The starting design is an 85-residue minibinder that lays two helices and the nearby loops against its target, the 50S ribosomal protein L7Ae from the DPANN group of archaea. All structures and binding changes described here are computed predictions, not measurements.

Target: MAEVSKEILDNTYEALQSVKQSGKIKKGVNETTKSIERGMAMFVAYASDVQPAEIIAHLPKLCEDKKVPFIEVPSKLDLGKAIGLNVQCSAVSVENAGSAESSLKSIISKITGKSSEKKESQAKEAKKEEAKESASEKKE

Starting design: QKYKEYSSEELLEIFEALLFDALMYYDEDEEIDAGFIFYTFKEILFVTMGKSDKEIDKIVEELREELDKLLEKYKKLKKEKRANQ

The two are predicted to dock like this:
């Protein structure tokens, strides 16, 4: 999706560490794929140094198809460290940001540029909420 | 994008890497989900080989005996890992 600077990488690792503590995260290629397919993933990270490289090959297209922001990180060891593992990790999916919500939103905005798809979804949700609030006010 | 052709050995290597991923990252109580392993494998082949679903299904079926042996190997390793903890 986007080229990754060292700053964005470091911010991503910090956000994932916070998600591990307070949110919900899935680990490994298999669970990450499942998370994306089921519409539970809000953010995906996968490592480009996995072998064989094929095990992560489907993730970019799958994420694009499901409109899930994603980042390619250079090191499976660093990805594992970020989520508190003593072993390397090939991929992760964030299902709930917990206390990292604002951090992840900032990272996602930088990766995708403008989050135009999120704006559209938020606009639809806001319209739905306004309609419900108006109906409730009338009843009172 | 360039599509690839894989030998049987390379296909088995990819499948085994998915099984190793499951062994390493699944929770202690979680068993290897064969259905999702095969699903993920087929998705990888779709993207990398550019073949139809039917062509991929044929490739998987031709290797099915070897794929099933690998799957059983890793299910056993998962049980042994849990038993030793």
């Amino acid at each position: 999706m986007a080229e990754v600077s060292k700053e964005i990488l470091d911010n991503t690792y910090e956000a994932l560490q916070s998600v591990k503590q307070s949110g919900k995260i899935k680990k490994g290629v298999n669970e990450t794929t499942k998370s994306i397919e089921r519409g539970m993933a809000m953010f995906v990270a996968y490592a480009s140094d996995v072998q064989p490289a094929e095990i992560i090959a489907h993730l970019p297209k799958l994420c694009e198809d499901k409109k899930v922001p994603f980042i390619e990180v250079p090191s499976k060891l660093d990805l594992g460290k970020a989520i508190g593992l003593n072993v390397q990790c090939s991929a992760v999916s964030v299902e709930n940001a917990g206390s990292a919500e604002s951090s992840l939103k900032s990272i996602i905005s930088k990766i995708t540029g403008k989050s135009s798809e999120k704006k559209e979804s938020q606009a639809k949700e806001a319209k739905k909420e306004e309609a419900k609030e108006s109906a409730s006010e009338k009843k009172e | 994008q360039k599509y690839k052709e894989y030998s049987s050995e390379e296909l088995l290597e990819i499948f085994e890497a998915l099984l190793f991923d499951a062994l390493m990252y699944y929770d202690e109580d979680e068993e290897i989900d064969a259905g999702f392993i095969f699903y993920t494998f087929k998705e990888i082949l779709f993207v990398t080989m550019g073949k139809s679903d039917k062509e991929i299904d044929k490739i998987v079926e031709e290797l099915r005996e070897e794929l099933d042996k690998l799957l059983e190997k890793y299910k056993k390793l998962k049980k042994e890992k849990r038993a030793n903890q």

On the binder's first helix, I14, A17 and L18 cover the target's E54, P52 and I55. Binder D21 hydrogen-bonds to the target's V29 backbone, N30 and S90, while M24 and Y25 reach the target loop around V87 and Q88. The second helix sets F36 and Y39 against the target's K34 and E37, and gathers E43, I44 and V47 around its H58.

The first mutant, A17N+D21V, replaces the alanine resting on target P52 and the aspartate bonded to target V29, N30 and S90. It should bind far less avidly than the starting design. No reliable pose emerges, so there are no new contacts to read. Valine cannot make the aspartate's side-chain hydrogen bonds and asparagine may crowd the proline, but either swap could be responsible.

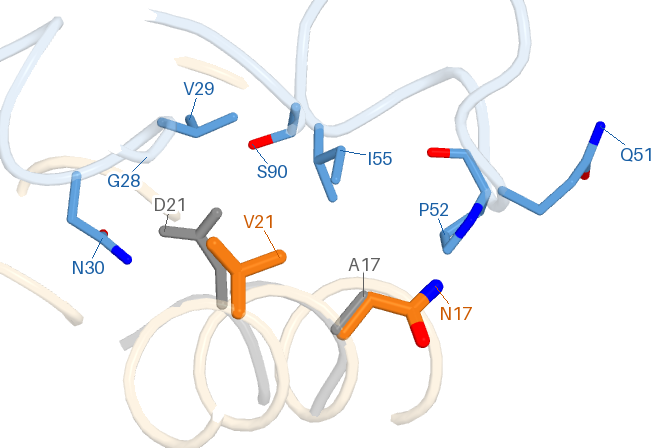
A17N+D21V laid onto the earlier pose near target V29, N30, P52 and S90, with old side chains gray, new ones orange and target residues blue. The close-ups each come from a single predicted structure, whose polar contacts are dashed; the text counts only contacts that most of the models share.

L18S+D21H changes the same aspartate along with the leucine that lies against target I55. Compared with the start, the prediction is worse. Histidine keeps a hydrogen bond to target S90 and reaches I55, which the serine only grazes, and binder Y26 slips off target N30 and E31. Losing the leucine's bulk, the carboxylate or both is the likely cost.

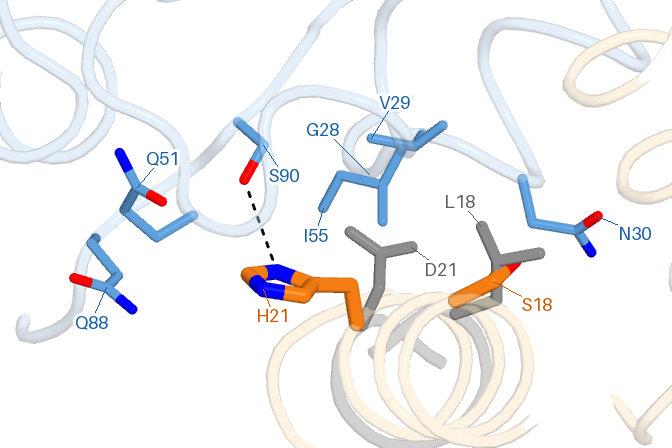
L18S+D21H beside target V29, N30, I55 and S90.

Y25M swaps the tyrosine that lies across target K27, G28, Q88 and C89 and hydrogen-bonds to the Q88 backbone. The modelled interaction is strengthened, and this becomes the best design so far, on which the next mutants are built. Methionine holds on to K27 and G28. Meanwhile binder D27 gains a salt bridge to target K27, and binder L18 and F36 reach target V29 and N30, respectively. A slimmer, more flexible side chain may let its neighbors settle more closely.

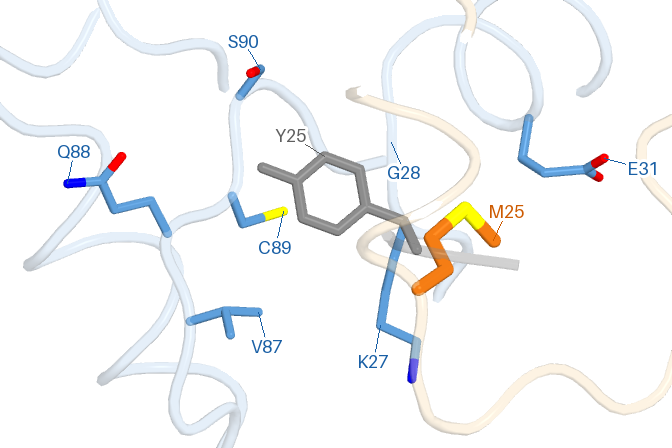
Y25M among target K27, G28, Q88 and C89.

In I14L+F36W, the outgoing isoleucine touches target E54, and the phenylalanine spans target N30, T33, K34 and E37. Relative to the best design so far, the pair is predicted to bind about the same. Leucine adds contact with target I55, while tryptophan keeps only K34 and E37. Both swaps preserve the character of the side chain, and small gains and losses may cancel.

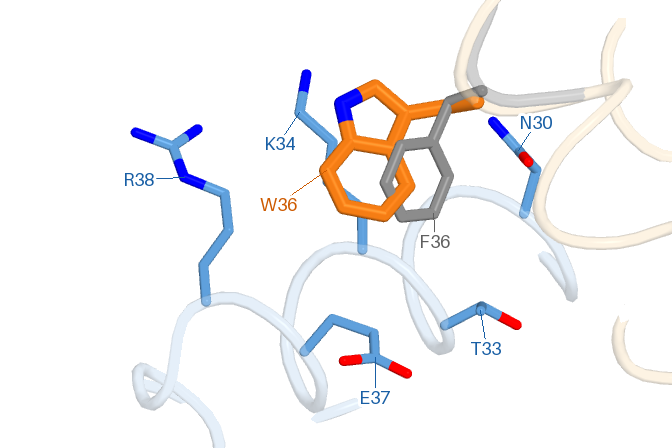
F36W facing target N30, T33, K34 and E37.

I44H replaces the second-helix isoleucine nestled among target E54, I55 and H58. This binder is expected to bind much less avidly than the best design so far. Histidine touches E54 and hydrogen-bonds to its backbone, but gives up I55 and H58. The site appears to need an aliphatic group, and a new hydrogen bond seems poor payment for the lost packing.

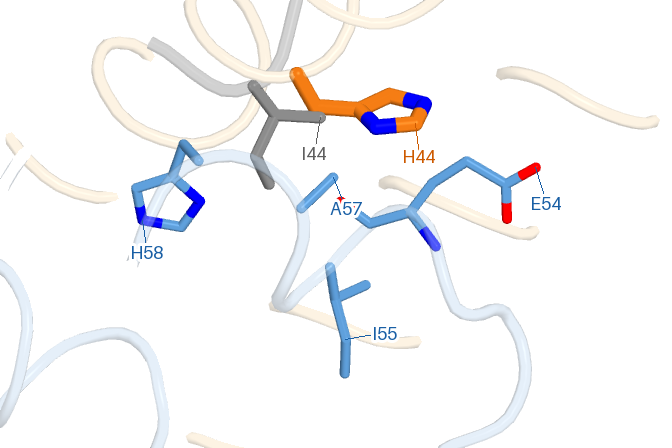
I44H with target E54, I55, A57 and H58.

I14D+Y39R alters the isoleucine against target E54 and the tyrosine hydrogen-bonded to target E37. Against the best design so far, computed binding comes out far worse. Arginine forms a salt bridge with E37, but the aspartate puts a negative charge next to E54, and binder Y6 loses its hold on that glutamate. Repulsion at position 14 is the natural suspect.

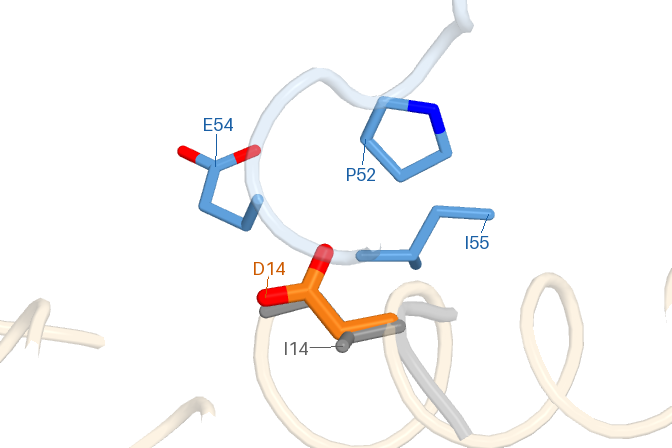
I14D next to target P52, E54 and I55.

Y39R alone again replaces the tyrosine that leans on and bonds to target E37. Here the predicted interaction is preserved, and the swap is not kept. A salt bridge to E37 replaces the hydrogen bond, apparently an even trade. This points to I14D as the source of the previous mutant's large loss.

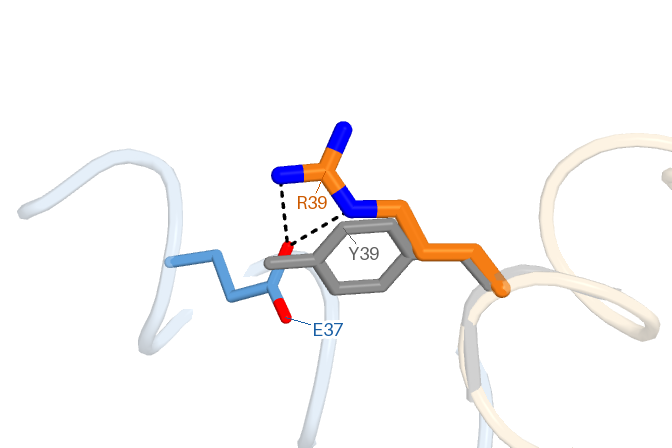
Y39R opposite target E37.

D21V+F36V puts valine in place of both the aspartate bonded to target V29 and S90 and the phenylalanine lying along the target helix from N30 to E37. The pair is predicted to bind worse than the best design so far. V21 touches target G28 and V29 without hydrogen bonds, and V36 keeps only target N30 and K34. The missing polar contacts at 21 are a plausible cause, though the two effects are not separated.

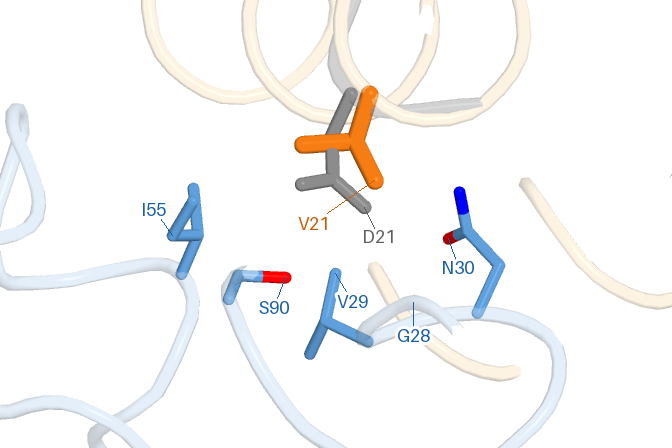
D21V near target G28, V29 and S90, with the old binder laid onto the new pose.

M24V shortens the first-helix methionine that rests on target V87. The mutant should bind about as avidly as the best design so far. Valine still reaches V87, so a modest hydrophobic contact seems to serve as well as a long side chain.

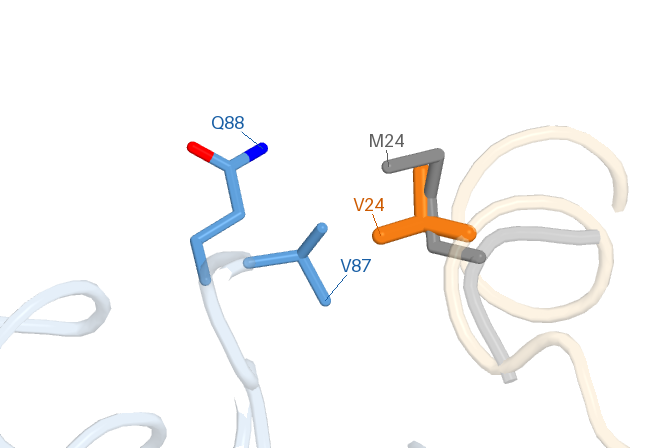
M24V beside target V87 and Q88.

D21L changes only the aspartate that bonds to the target's V29 backbone and S90. The prediction is far worse than for the best design so far, and the binder finds no dependable pose. This single swap shows that position 21 matters in itself. A small carboxylate suits the exposed backbone amides at the start of a helix, where V29 sits, and leucine would presumably bury them without a partner.

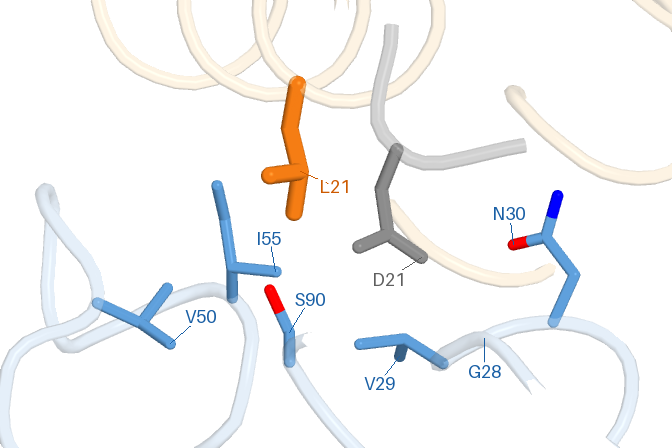
D21L with target G28, V29, N30 and S90.

A17F+M25N enlarges the alanine on target P52 and replaces the methionine on target K27 and G28. The modelled interaction is greatly weakened. Phenylalanine contacts target P52 and I55, while asparagine leaves the methionine's partners and merely brushes target E31. Binder F36 and I37 also come away from target N30. The ring may prop the surfaces apart, the methionine's packing may be missed, or both.

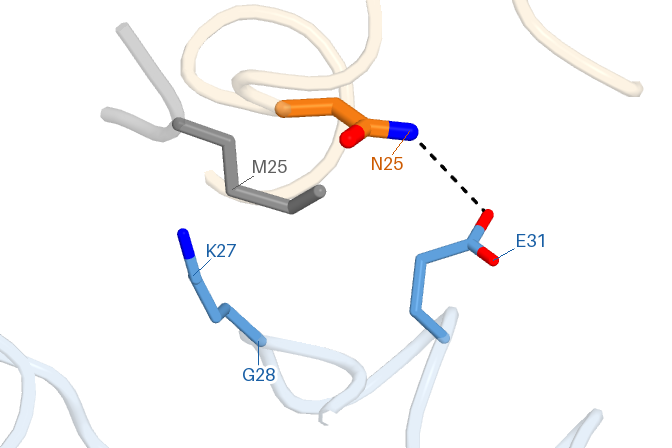
M25N near target K27, G28 and E31.

M24K+E43R changes the methionine on target V87 and the glutamate that touches target H58 close to the like-charged E37. Relative to the best design so far, it is expected to bind about the same. Lysine only skims target V87 and Q88, and arginine stays on H58. Either neither change matters much, or relief of the repulsion offsets the lost packing.

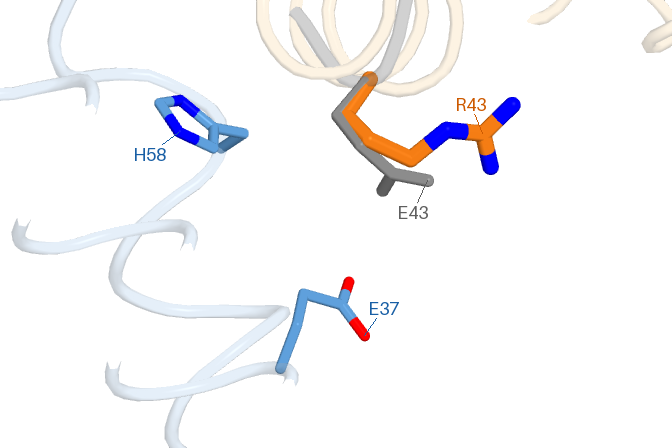
E43R with target E37 and H58.

Y26W+V47L enlarges a loop tyrosine that has no stable target contact and a valine that meets target H58. This mutant should bind far less avidly than the best design so far. Tryptophan finds no steady partner either, and leucine adds target K61. However, binder D27 loses its salt bridge to target K27, and binder F36 and E43 leave target E37 and H58, respectively. Extra bulk may shift the fit, but the contacts do not clearly explain so large a drop.

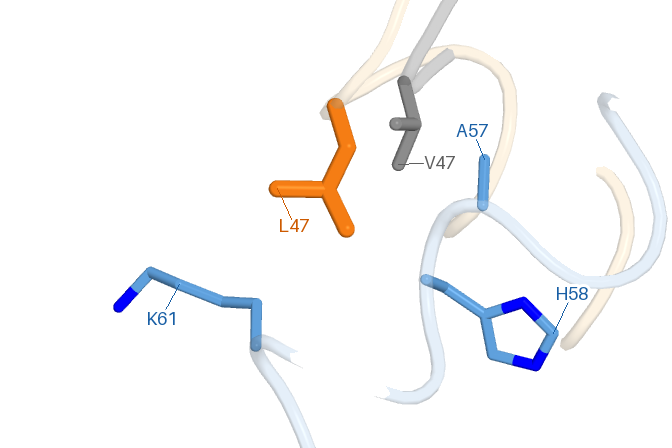
V47L beside target A57, H58 and K61.

I37A+E43L trims the binder isoleucine on target N30 and removes the charge near target E37 and H58. Computed binding is about equivalent to that of the best design so far. Alanine scarcely reaches N30, while leucine maintains the H58 contact. Position 43 seems able to meet that histidine with quite different side chains.

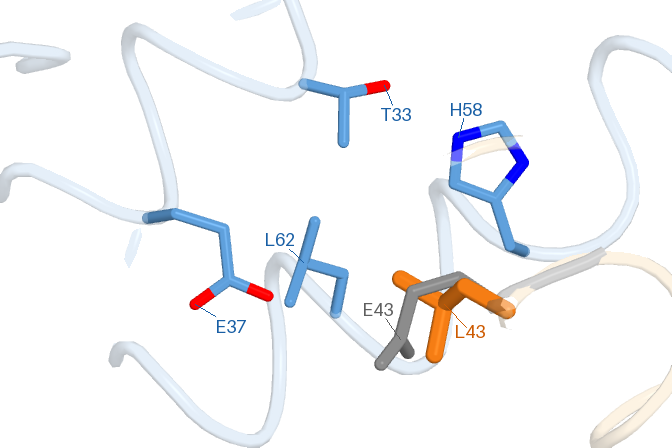
E43L among target T33, E37, H58 and L62.

I14S puts a small polar residue where isoleucine lies against target E54. The predicted interaction is weakened. Serine makes only glancing contact with target P52, E54 and I55. Since it is uncharged, repulsion cannot be the whole story at 14. Taken with the tolerated leucine, this suggests that the position needs hydrophobic bulk.

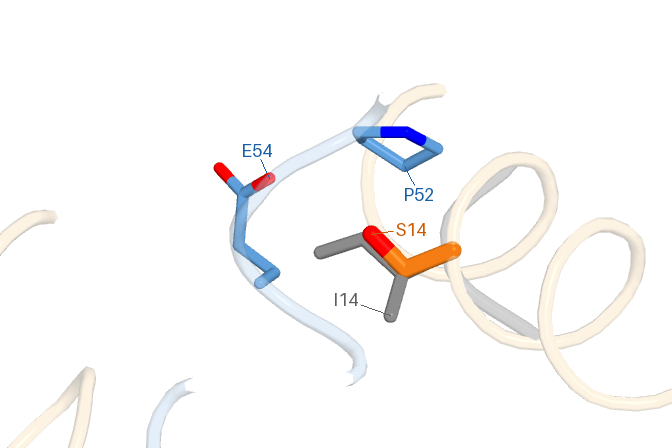
I14S near target P52 and E54, with the old binder laid onto the new pose.

F36Q+Y39R replaces two aromatics on the second helix, the phenylalanine over target N30, T33, K34 and E37 and the tyrosine bonded to E37. The pair is predicted to bind better, and both swaps join Y25M in the best design so far. Glutamine lies on N30 and K34, arginine now hardly reaches E37, and binder L18 regains a backbone hydrogen bond to target N30. Because Y39R alone is neutral, the gain probably comes from F36Q, by itself or together with the arginine. A flexible amide may suit this polar face better than a ring does.

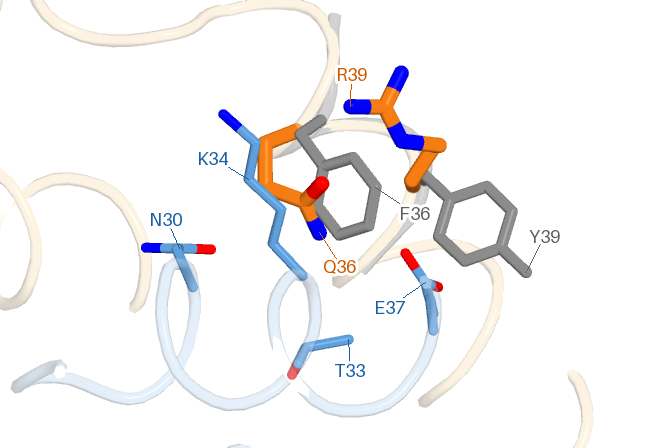
F36Q+Y39R along target N30, T33, K34 and E37.

On that background, I44V+T48V shortens the isoleucine among target E54, I55 and H58 and replaces a threonine that just skirts target E54 and A57. It should bind about as avidly as the best design so far. V44 retains all the isoleucine's partners, unlike the earlier histidine, and V48 settles on E54. A slightly smaller aliphatic residue appears sufficient at 44.

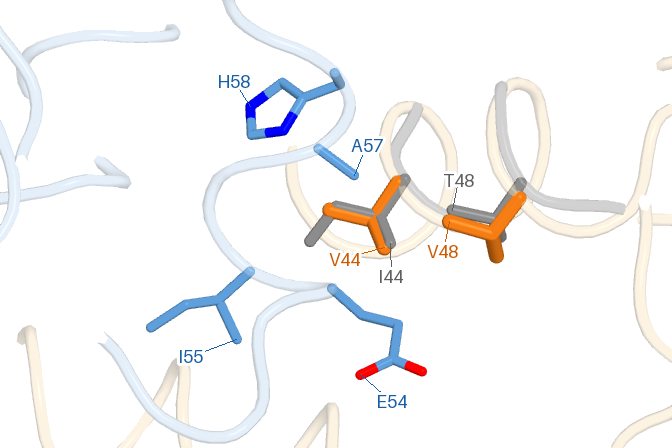
I44V+T48V facing target E54, I55, A57 and H58.

E43R, now alone, reverses the charge of the glutamate that sits on target H58 near E37. Against the best design so far, the prediction is essentially unchanged. Arginine contacts target E37, H58 and L62, and both it and binder R39 form salt bridges with E37, while binder D21 loses its bond to target S90. Such salt bridges may earn little more than the cost of removing water from the charges.

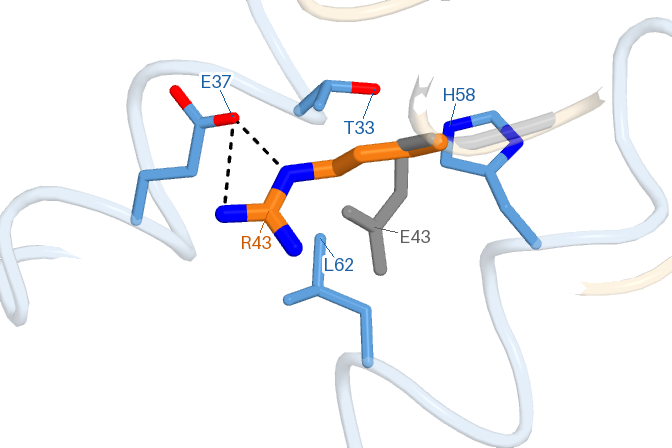
E43R amid target T33, E37, H58 and L62.

The best design overall is therefore Y25M+F36Q+Y39R, which has a confidently modelled interface and is predicted to bind far better than the start.

Final design: QKYKEYSSEELLEIFEALLFDALMMYDEDEEIDAGQIFRTFKEILFVTMGKSDKEIDKIVEELREELDKLLEKYKKLKKEKRANQ

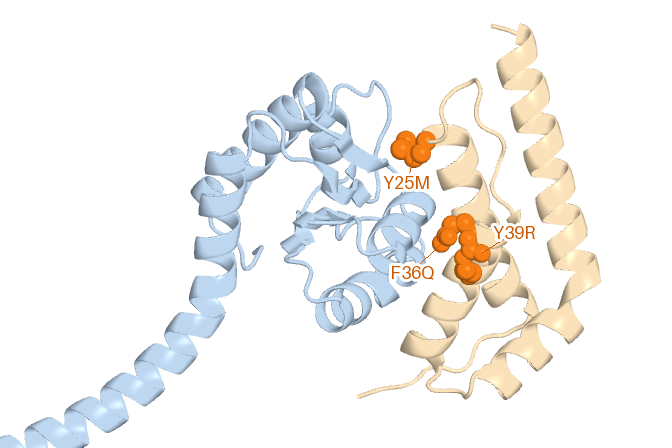
The final complex, with the target pale blue, the binder pale orange and the side chains changed by Y25M+F36Q+Y39R as orange spheres.

For this target, the predictions favor a polar anchor flanked by aliphatic packing. The anchor is binder D21, held against the target's G28 and V29, and every mutant that replaces it fares worse. Its bond to target S90 can lapse without penalty, so the fit to the backbone probably matters more. Around target E54, I55 and H58, the favored residues are isoleucine or leucine at binder position 14 and isoleucine or valine at 44. A17, L18 and V47 are sensible to keep, although each is changed only as part of a pair.

The predictions also favor methionine at 25, against target K27 and G28, and glutamine at 36, against target N30 and K34, in company with R39. Binder positions 24 and 43 are permissive, and extra salt bridges to target E37 bring no evident gain. The things to avoid are a hydrophobic residue at 21, an acidic or small polar one at 14, histidine at 44 and, more tentatively, added bulk at 17, 26 or 47.